Biochemist: The target is an mRNA interferase from the Terrabacteria group: MMRRGEVRLTDLEPVRGSEASKRRPAIVVSNDRANVVAARLGRGVVTVVPITSNVARVFPFQVLLPGQEAGLRVQSKAQAEQVRSVSVERLGPVLGQLTTSTLAAVDDALRLHLDL

The starting nanobody, numbered sequentially along its chain, is: EVQLVESGGGVVQPGRSLRLSCAASGFTFSNYWMHWVRQAPGKGLEWIGWINVQGYTDYNPSLKSLVTISRDDSTNTLYLQMNSLRAEDTAIYYCARDGYKDDDPHLDYWGKGTLVTVSS

The predicted pose of the binder on its target:
Amino acid sequence: MMRRGEVRLTDLEPVRGSEASKRRPAIVVSNDRANVVAARLGRGVVTVVPITSNVARVFPFQVLLPGQEAGLRVQSKAQAEQVRSVSVERLGPVLGQLTTSTLAAVDDALRLHLDL
Amino acid sequence: EVQLVESGGGVVQPGRSLRLSCAASGFTFSNYWMHWVRQAPGKGLEWIGWINVQGYTDYNPSLKSLVTISRDDSTNTLYLQMNSLRAEDTAIYYCARDGYKDDDPHLDYWGKGTLVTVSS
């Protein structure tokens, strides 16, 4: 079942400029009521936060993810500034689920970045 | 030294099931995604699927209904369950470690393989 904090490989192409690109892990952050509907229909949009293994600099609107949390291979960060709507068709296999505390940190990063 | 040793291959009749094992040593098995790949006689490599560190899997769409990958981190063992075997499933089956390079899968260590022959 698709829910907030689920991490999936996600096709982010095509992109422009500094946008996150390629097929990457991404965190589902849209509300679960919308997620269930999109997953059942096999169409529609969900909102995701991309993950990158480039952790050289972690800005306040990014979240360093513990070790191999959510099935990741290496230490990674969530990029809340790269939050985007994607077609549910872009979502690939599930890699794992964030812990409640890590998802709360992603929520805080989104609030910071979006000035909410 | 990283070592991967497949076992469980052999001759099996069409329609039967077979479970292959891959014993891992020389690295922290629980930290790595693992893959199964096969090669039929005279053919190229065919990817079967992966299993990640939390036990999530993905499969080659053409094989998805026939195979299941699992892992036991307490015994450092990777498994491939194959069902409803056909003559075309005759192949050498390899396990491989995903070393992950530049955001892409990178199968850096391979076992020597175990032969499965499906024959009546």
């Amino acid at each position: 079942m698709m829910r907030r904090g689920e991490v999936r490989l996600t096709d982010l192409e095509p992109v422009r400029g500094s946008e996150a690109s390629k097929r990457r892990p991404a965190i589902v952050v849209s509300n679960d009521r919308a997620n269930v509907v999109a997953a059942r229909l096999g169409r529609g949009v969900v909102t995701v936060v991309p993950i990158t293994s480039n952790v050289a600099r972690v800005f306040p609107f990014q979240v360093l993810l513990p070790g191999q949390e959510a099935g990741l291979r290496v230490q990674s960060k969530a990029q809340a500034e790269q939050v985007r709507s994607v077609s549910v068709e872009r979502l690939g296999p599930v890699l794992g689920q964030l812990t409640t505390s890590t998802l709360a940190a992603v929520d805080d990063a989104l609030r910071l970045h979006l000035d909410l | 030294e990283v070592q991967l040793v497949e076992s469980g291959g052999g001759v099996v009749q069409p329609g039967r099931s077979l479970r292959l094992s891959c014993a891992a040593s020389g690295f922290t098995f629980s930290n790595y995604w693992m893959h199964w790949v096969r090669q039929a006689p005279g053919k190229g490599l065919e990817w079967i699927g992966w299993i990640n560190v939390q036990g999530y899997t993905d499969y080659n769409p053409s094989l998805k209904s026939l195979v299941t990958i699992s892992r036991d981190d307490s015994t450092n063992t990777l498994y491939l369950q194959m069902n409803s075997l056909r003559a075309e499933d005759t192949a050498i089956y390899y396990c491989a470690r995903d070393g992950y390079k530049d955001d892409d899968p990178h199968l850096d260590y391979w076992g020597k393989g175990t032969l499965v022959t499906v024959s009546s």

Structural biologist: All structures and binding outcomes here are computed rather than measured.

Biochemist: Take N52Y with P105Q. Binder Asn52 in CDR2 hydrogen-bonds to the target's Leu95 backbone, and Pro105 in CDR3 grazes target Arg73. How would affinity compare with the start, our first template?

Structural biologist: Predicted affinity is far lower, with no reliable binding position. Tyrosine may be too bulky for asparagine's backbone bond, though either change could be responsible.

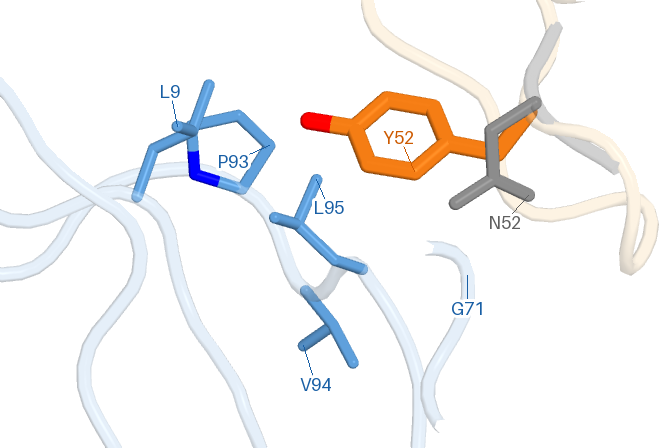
N52Y near target Gly71 and Leu95, with the old side chain gray, the new one orange and target residues blue. The close-ups each come from a single predicted structure, whose polar contacts are dashed; the text counts only contacts that most of the models share.

Biochemist: Binder Tyr56 lies against target Val94, Leu95 and Gly96, while Asp98 forms a salt bridge with target Arg73. What happens to affinity with Y56F and D98R?

Structural biologist: It is predicted to fall steeply, and no convincing complex forms. Placing arginine opposite arginine probably turns attraction into repulsion.

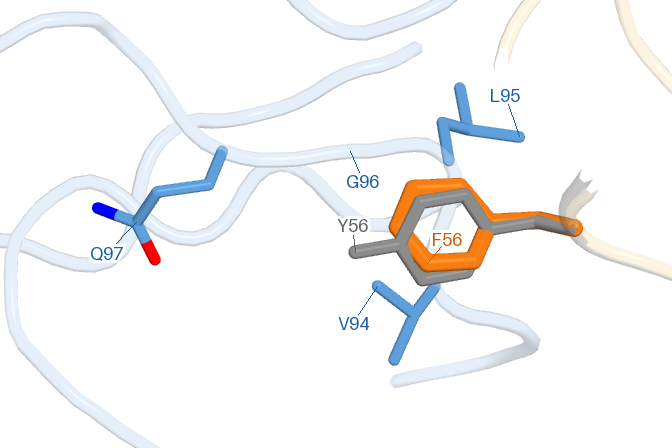
Y56F beside target Val94, Leu95 and Gly96.

Biochemist: V53W replaces a valine resting on target Gly71, and Y56T removes the ring against target Leu95. Does the pair improve binding, or is it a liability?

Structural biologist: It's a severe predicted liability, leaving the binder's placement uncertain. Tryptophan might crowd the target loop, while threonine covers less surface than tyrosine.

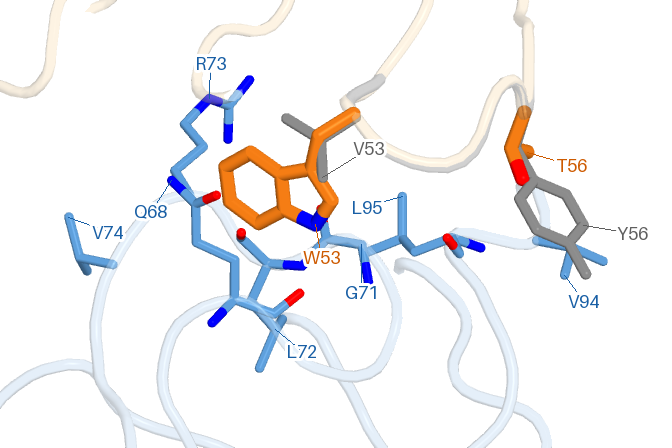
V53W and Y56T near target Gly71 and Leu95.

Biochemist: Binder Asp102 has no lasting target contact, and Pro105 only brushes target Arg73. What is the expected outcome of D102G with P105T?

Structural biologist: Likely improved, so this mutant becomes the template. Thr105 hydrogen-bonds to target Arg73, and Gly102 grazes target Val74. The new bond may outweigh the packing that binder Asn31 and Gln54 lose against target Gln68 and Ala70, respectively.

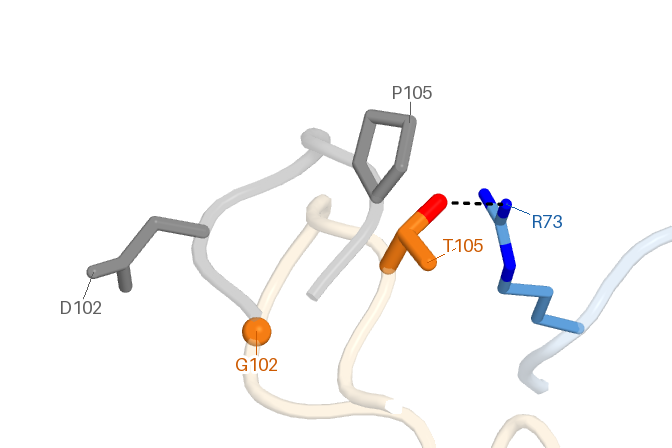
P105T and D102G with target Arg73.

Biochemist: Binder Trp33 in CDR1 hydrogen-bonds to the target's Gly71 backbone and presses against its Arg73 and Leu95. Tyr56 covers target Val94 through Gly96. Is binding lost with W33E and Y56L?

Structural biologist: Yes, predicted binding declines sharply, with no dependable arrangement. Removing both aromatics plausibly strips away much of the packing around target Leu95.

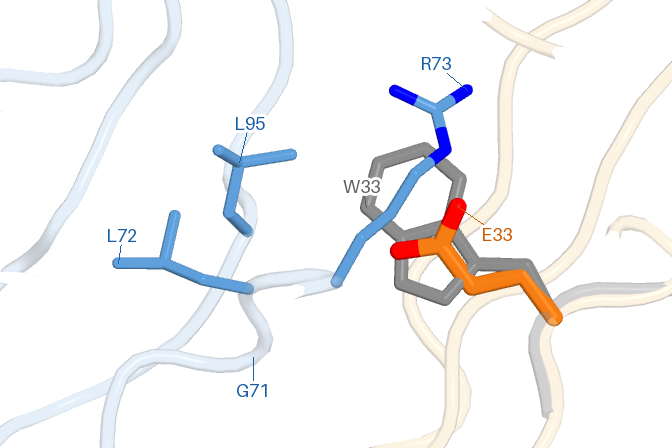
W33E near target Gly71, Arg73 and Leu95.

Biochemist: Binder Asn52 now bonds to the backbone of both target Gly71 and Leu95, and Asp98 pairs with target Arg73. If we swap in N52L and D98F, does the binder hold on differently?

Structural biologist: Yes, its modelled hold is much weaker and its position unresolved. Neither hydrophobic replacement can make those polar bonds, which probably explains it.

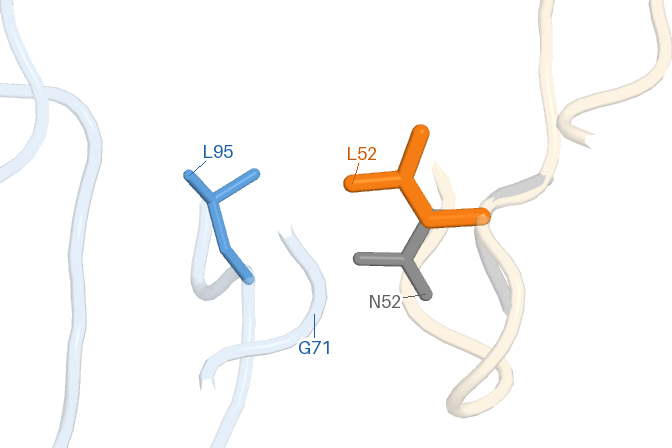
N52L beside target Gly71 and Leu95.

Biochemist: Imagine the template with only V53T and Y56S changed. Val53 rests on target Gln68 and Gly71, and Tyr56 on target Val94 through Gly96. How would affinity compare?

Structural biologist: Computed affinity is higher, and both changes carry forward. Thr53 only skims target Gln68, Gly71 and Leu72, while Ser56 sits against target Leu95 and hydrogen-bonds to its backbone. That bond may compensate for the missing ring.

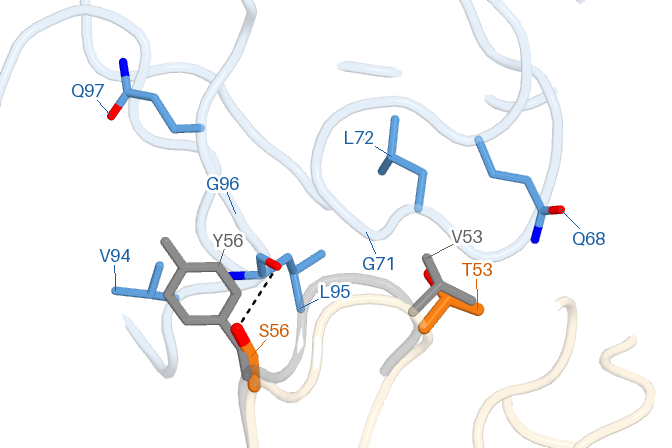
Y56S and V53T near target Gln68, Gly71 and Leu95.

Biochemist: Binder Ser56 has that backbone bond, and Asp58 leans on target Pro93. What happens to affinity with S56T and D58L?

Structural biologist: Predicted affinity falls a long way, with no trustworthy complex. Threonine's extra methyl might disturb the bond, or leucine might suit the surface near target Arg23 less than an acid does.

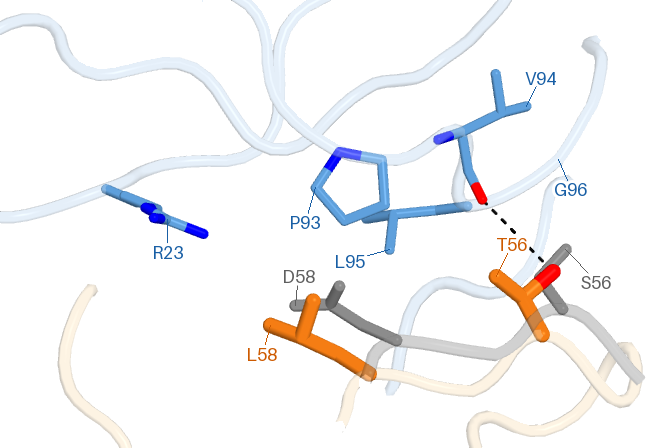
S56T and D58L near target Arg23, Pro93 and Leu95.

Biochemist: S56Y replaces the serine bonded to target Leu95, and Y100R replaces a CDR3 tyrosine lying on target Arg73 and Val74. Improvement or liability?

Structural biologist: The pair improves predicted binding and gives a new template. Tyr56 again covers target Val94 through Gly96. Arg100 bonds to the target's Arg73 backbone and contacts its Val74, although binder Asp103 loses a bond to the target's Ser53 backbone. Broader packing or the new bond could explain the gain.

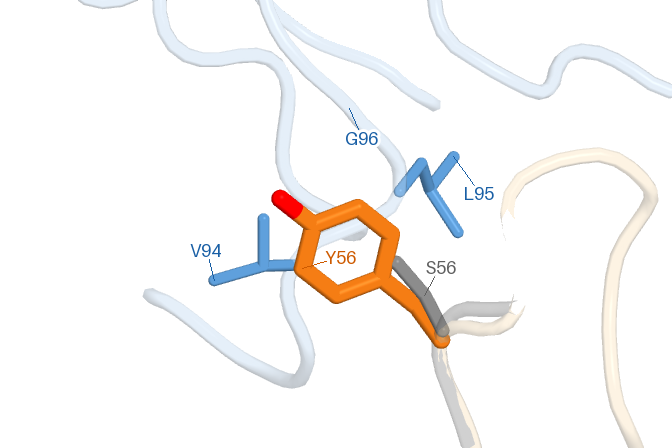
S56Y beside target Val94, Leu95 and Gly96.

Biochemist: Binder Trp33 contacts target Gly71, Arg73 and Leu95. Asp58 touches target Pro93 and now forms a salt bridge with target Arg23. What should we expect from W33Y with D58E?

Structural biologist: Likely comparable binding, so the template stays. Glu58 keeps both contacts. Tyr33 keeps the bond to target Gly71 and packing against Arg73, but loses Leu95, and binder Asn52 loses its bond to target Gly71. Similar chemistry apparently suffices.

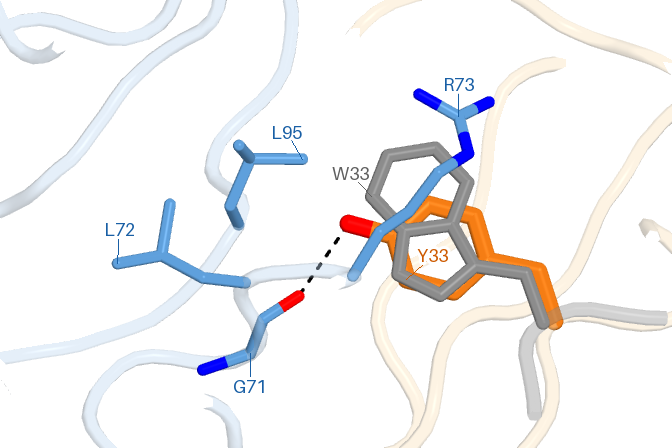
W33Y near target Gly71, Arg73 and Leu95.

Biochemist: Binder Trp50 in CDR2 lies against target Pro93 and Leu95, and Thr105 bonds to target Arg73. Is binding lost with W50L and T105Q?

Structural biologist: Yes, computed binding declines greatly, without a settled position. Leucine may not cover that hydrophobic patch, and glutamine may be too long to reproduce threonine's bond.

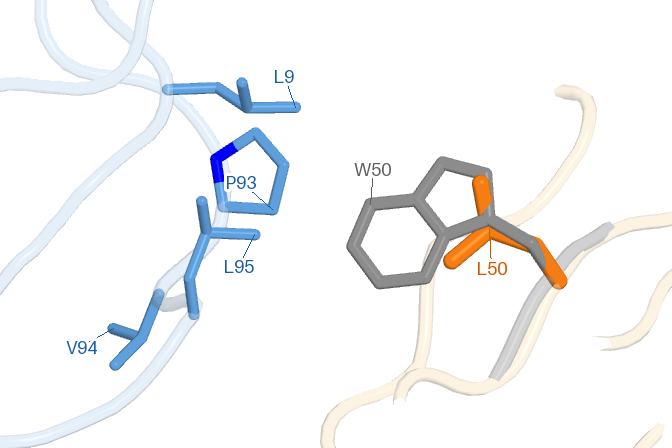
W50L near target Leu9, Pro93 and Leu95.

Biochemist: Binder Trp33 still spans target Gly71, Arg73 and Leu95, while Arg100 engages the target's Arg73 backbone and Val74. With W33Y and R100M swapped in, does the binder hold on differently?

Structural biologist: Not really; the prediction is about the same, and the template stands. Tyr33 bonds to target Gly71, though binder Asn52 again stops doing so, and both new side chains lie against target Arg73. Position 100 seems not to need a positive charge.

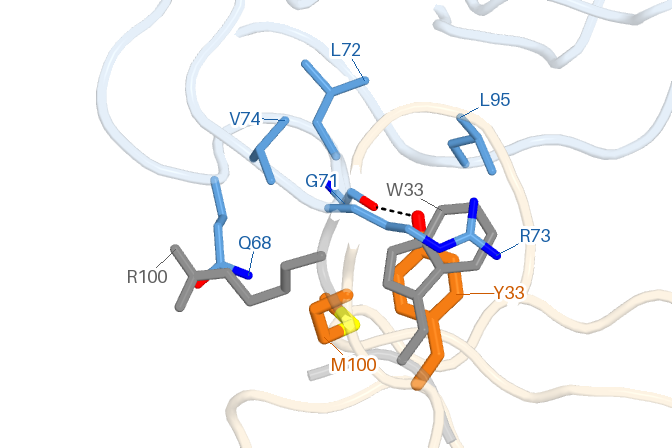
W33Y and R100M near target Gly71, Arg73 and Val74.

Biochemist: Imagine a mutant with D98N and D104K. Asp98 makes the salt bridge to target Arg73, which Asp104 just brushes. How would affinity compare?

Structural biologist: It is predicted to be far lower, with no clear binding mode. Removing two acids and adding a lysine near that arginine probably spoils the charge match.

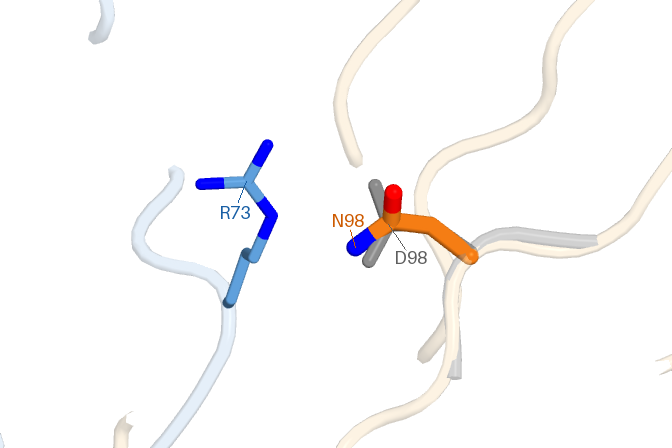
D98N beside target Arg73.

Biochemist: Binder Tyr56 covers target Val94 through Gly96, and Asp58 meets target Arg23 and Pro93. What happens to affinity with Y56R and D58E?

Structural biologist: Modelled affinity falls heavily, and the placement is unreliable. Since D58E is tolerated alongside W33Y, Arg56 is the likelier cause, perhaps because its charge suits this nonpolar stretch poorly.

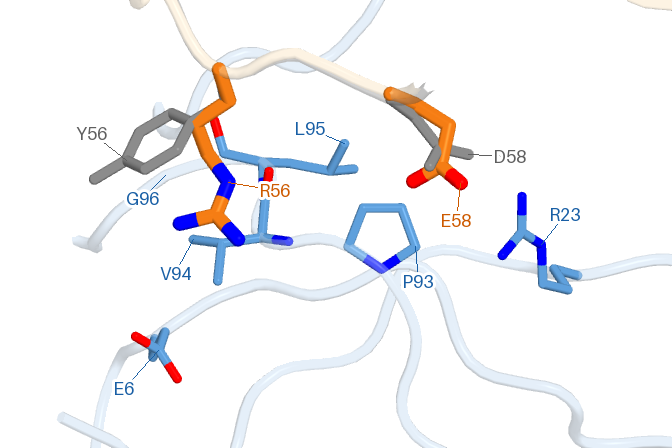
Y56R and D58E near target Arg23, Pro93 and Leu95.

Biochemist: Binder Gln54 rests on target Gly71, and Arg100 bonds to the target's Arg73 backbone and touches its Val74. Do Q54L and R100P improve binding, or are they a liability?

Structural biologist: They improve predicted binding and join the template. Leu54 fits against target Ala70 and Gly71, Pro100 lies on target Arg73 and Val74, and binder Asp103 gains backbone hydrogen bonding with target Ser53. Added hydrophobic contact, a stiffer CDR3 or both may account for it.

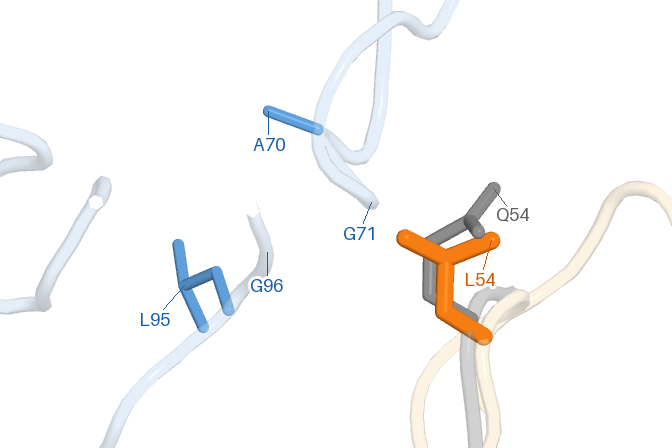
Q54L beside target Ala70 and Gly71.

Biochemist: Binder Thr53 lightly touches target Gln68 and Gly71, and Tyr56 lies along target Val94 through Gly96. What is expected of T53P with Y56N?

Structural biologist: Binding is likely much impaired, with no credible complex to inspect. Proline could distort CDR2, and asparagine gives up the ring's packing.

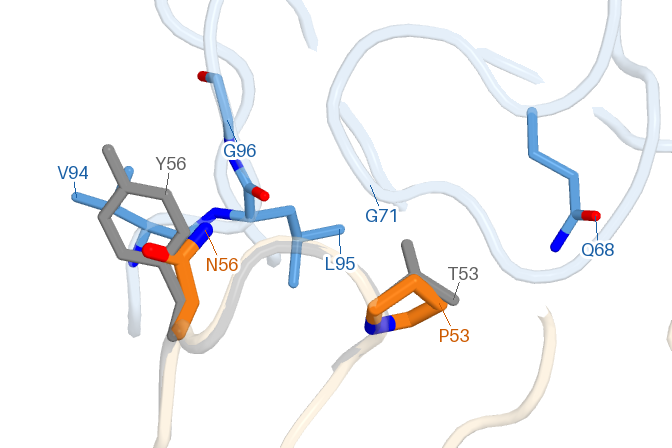
Y56N and T53P near target Gly71 and Leu95.

Biochemist: Binder Trp33 engages target Gly71, Arg73 and Leu95, and Trp50 covers target Leu9, Pro93 and Leu95. Is binding lost with W33Q and W50V?

Structural biologist: Yes, predicted binding declines drastically, and no firm position emerges. The smaller side chains probably leave the patch around target Leu95 poorly covered.

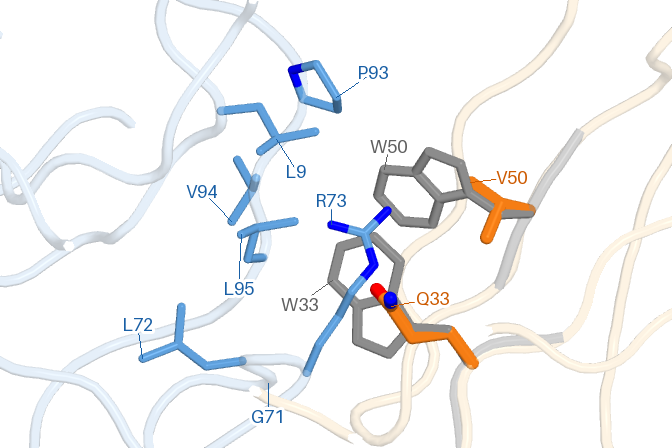
W33Q and W50V near target Arg73, Pro93 and Leu95.

Biochemist: Which design comes out best overall?

Structural biologist: The one carrying V53T, Q54L, Y100P, D102G and P105T, predicted to bind far better than the start and with a confidently modelled interface: EVQLVESGGGVVQPGRSLRLSCAASGFTFSNYWMHWVRQAPGKGLEWIGWINTLGYTDYNPSLKSLVTISRDDSTNTLYLQMNSLRAEDTAIYYCARDGPKGDDTHLDYWGKGTLVTVSS

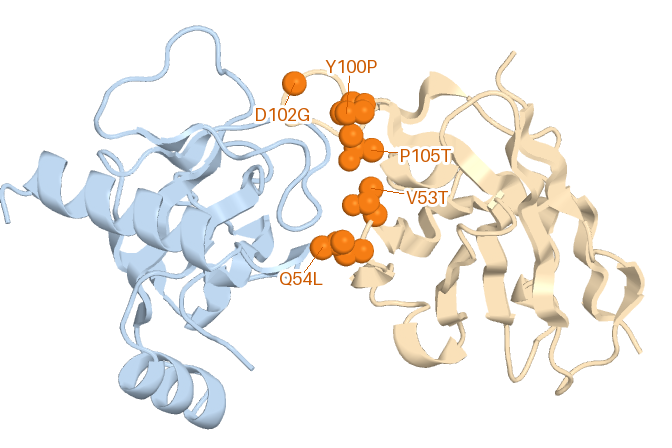
The final complex, with the target pale blue, the binder pale orange and side chains that differ from the start as orange spheres.

Biochemist: So what does this target want from a binder?

Structural biologist: The predictions favor a binder that surrounds target Arg73 and Leu95. Facing the arginine, they favor an acid at binder position 98, with threonine at 105 and glycine at 102. Around the leucine, they favor binder Trp50, Asn52 for backbone bonding, and an aromatic hydrogen-bond donor, tryptophan or tyrosine, at 33. Binder position 56 accommodates tyrosine for packing or serine for a backbone bond.

At the edges, an acid at binder position 58 pairs with target Arg23, binder Asp104 pairs with target Lys22, and binder Asp103 bonds to target Ser53. Position 100 is permissive, with proline faring best alongside leucine at 54.

The predictions disfavor removing the binder's acids at 58 and 98, replacing its aromatics at 33 and 50 with smaller, nonaromatic residues, putting bulk at 52 or 53, and placing arginine at 56. Because the changes all come in pairs, each single-position preference remains an inference.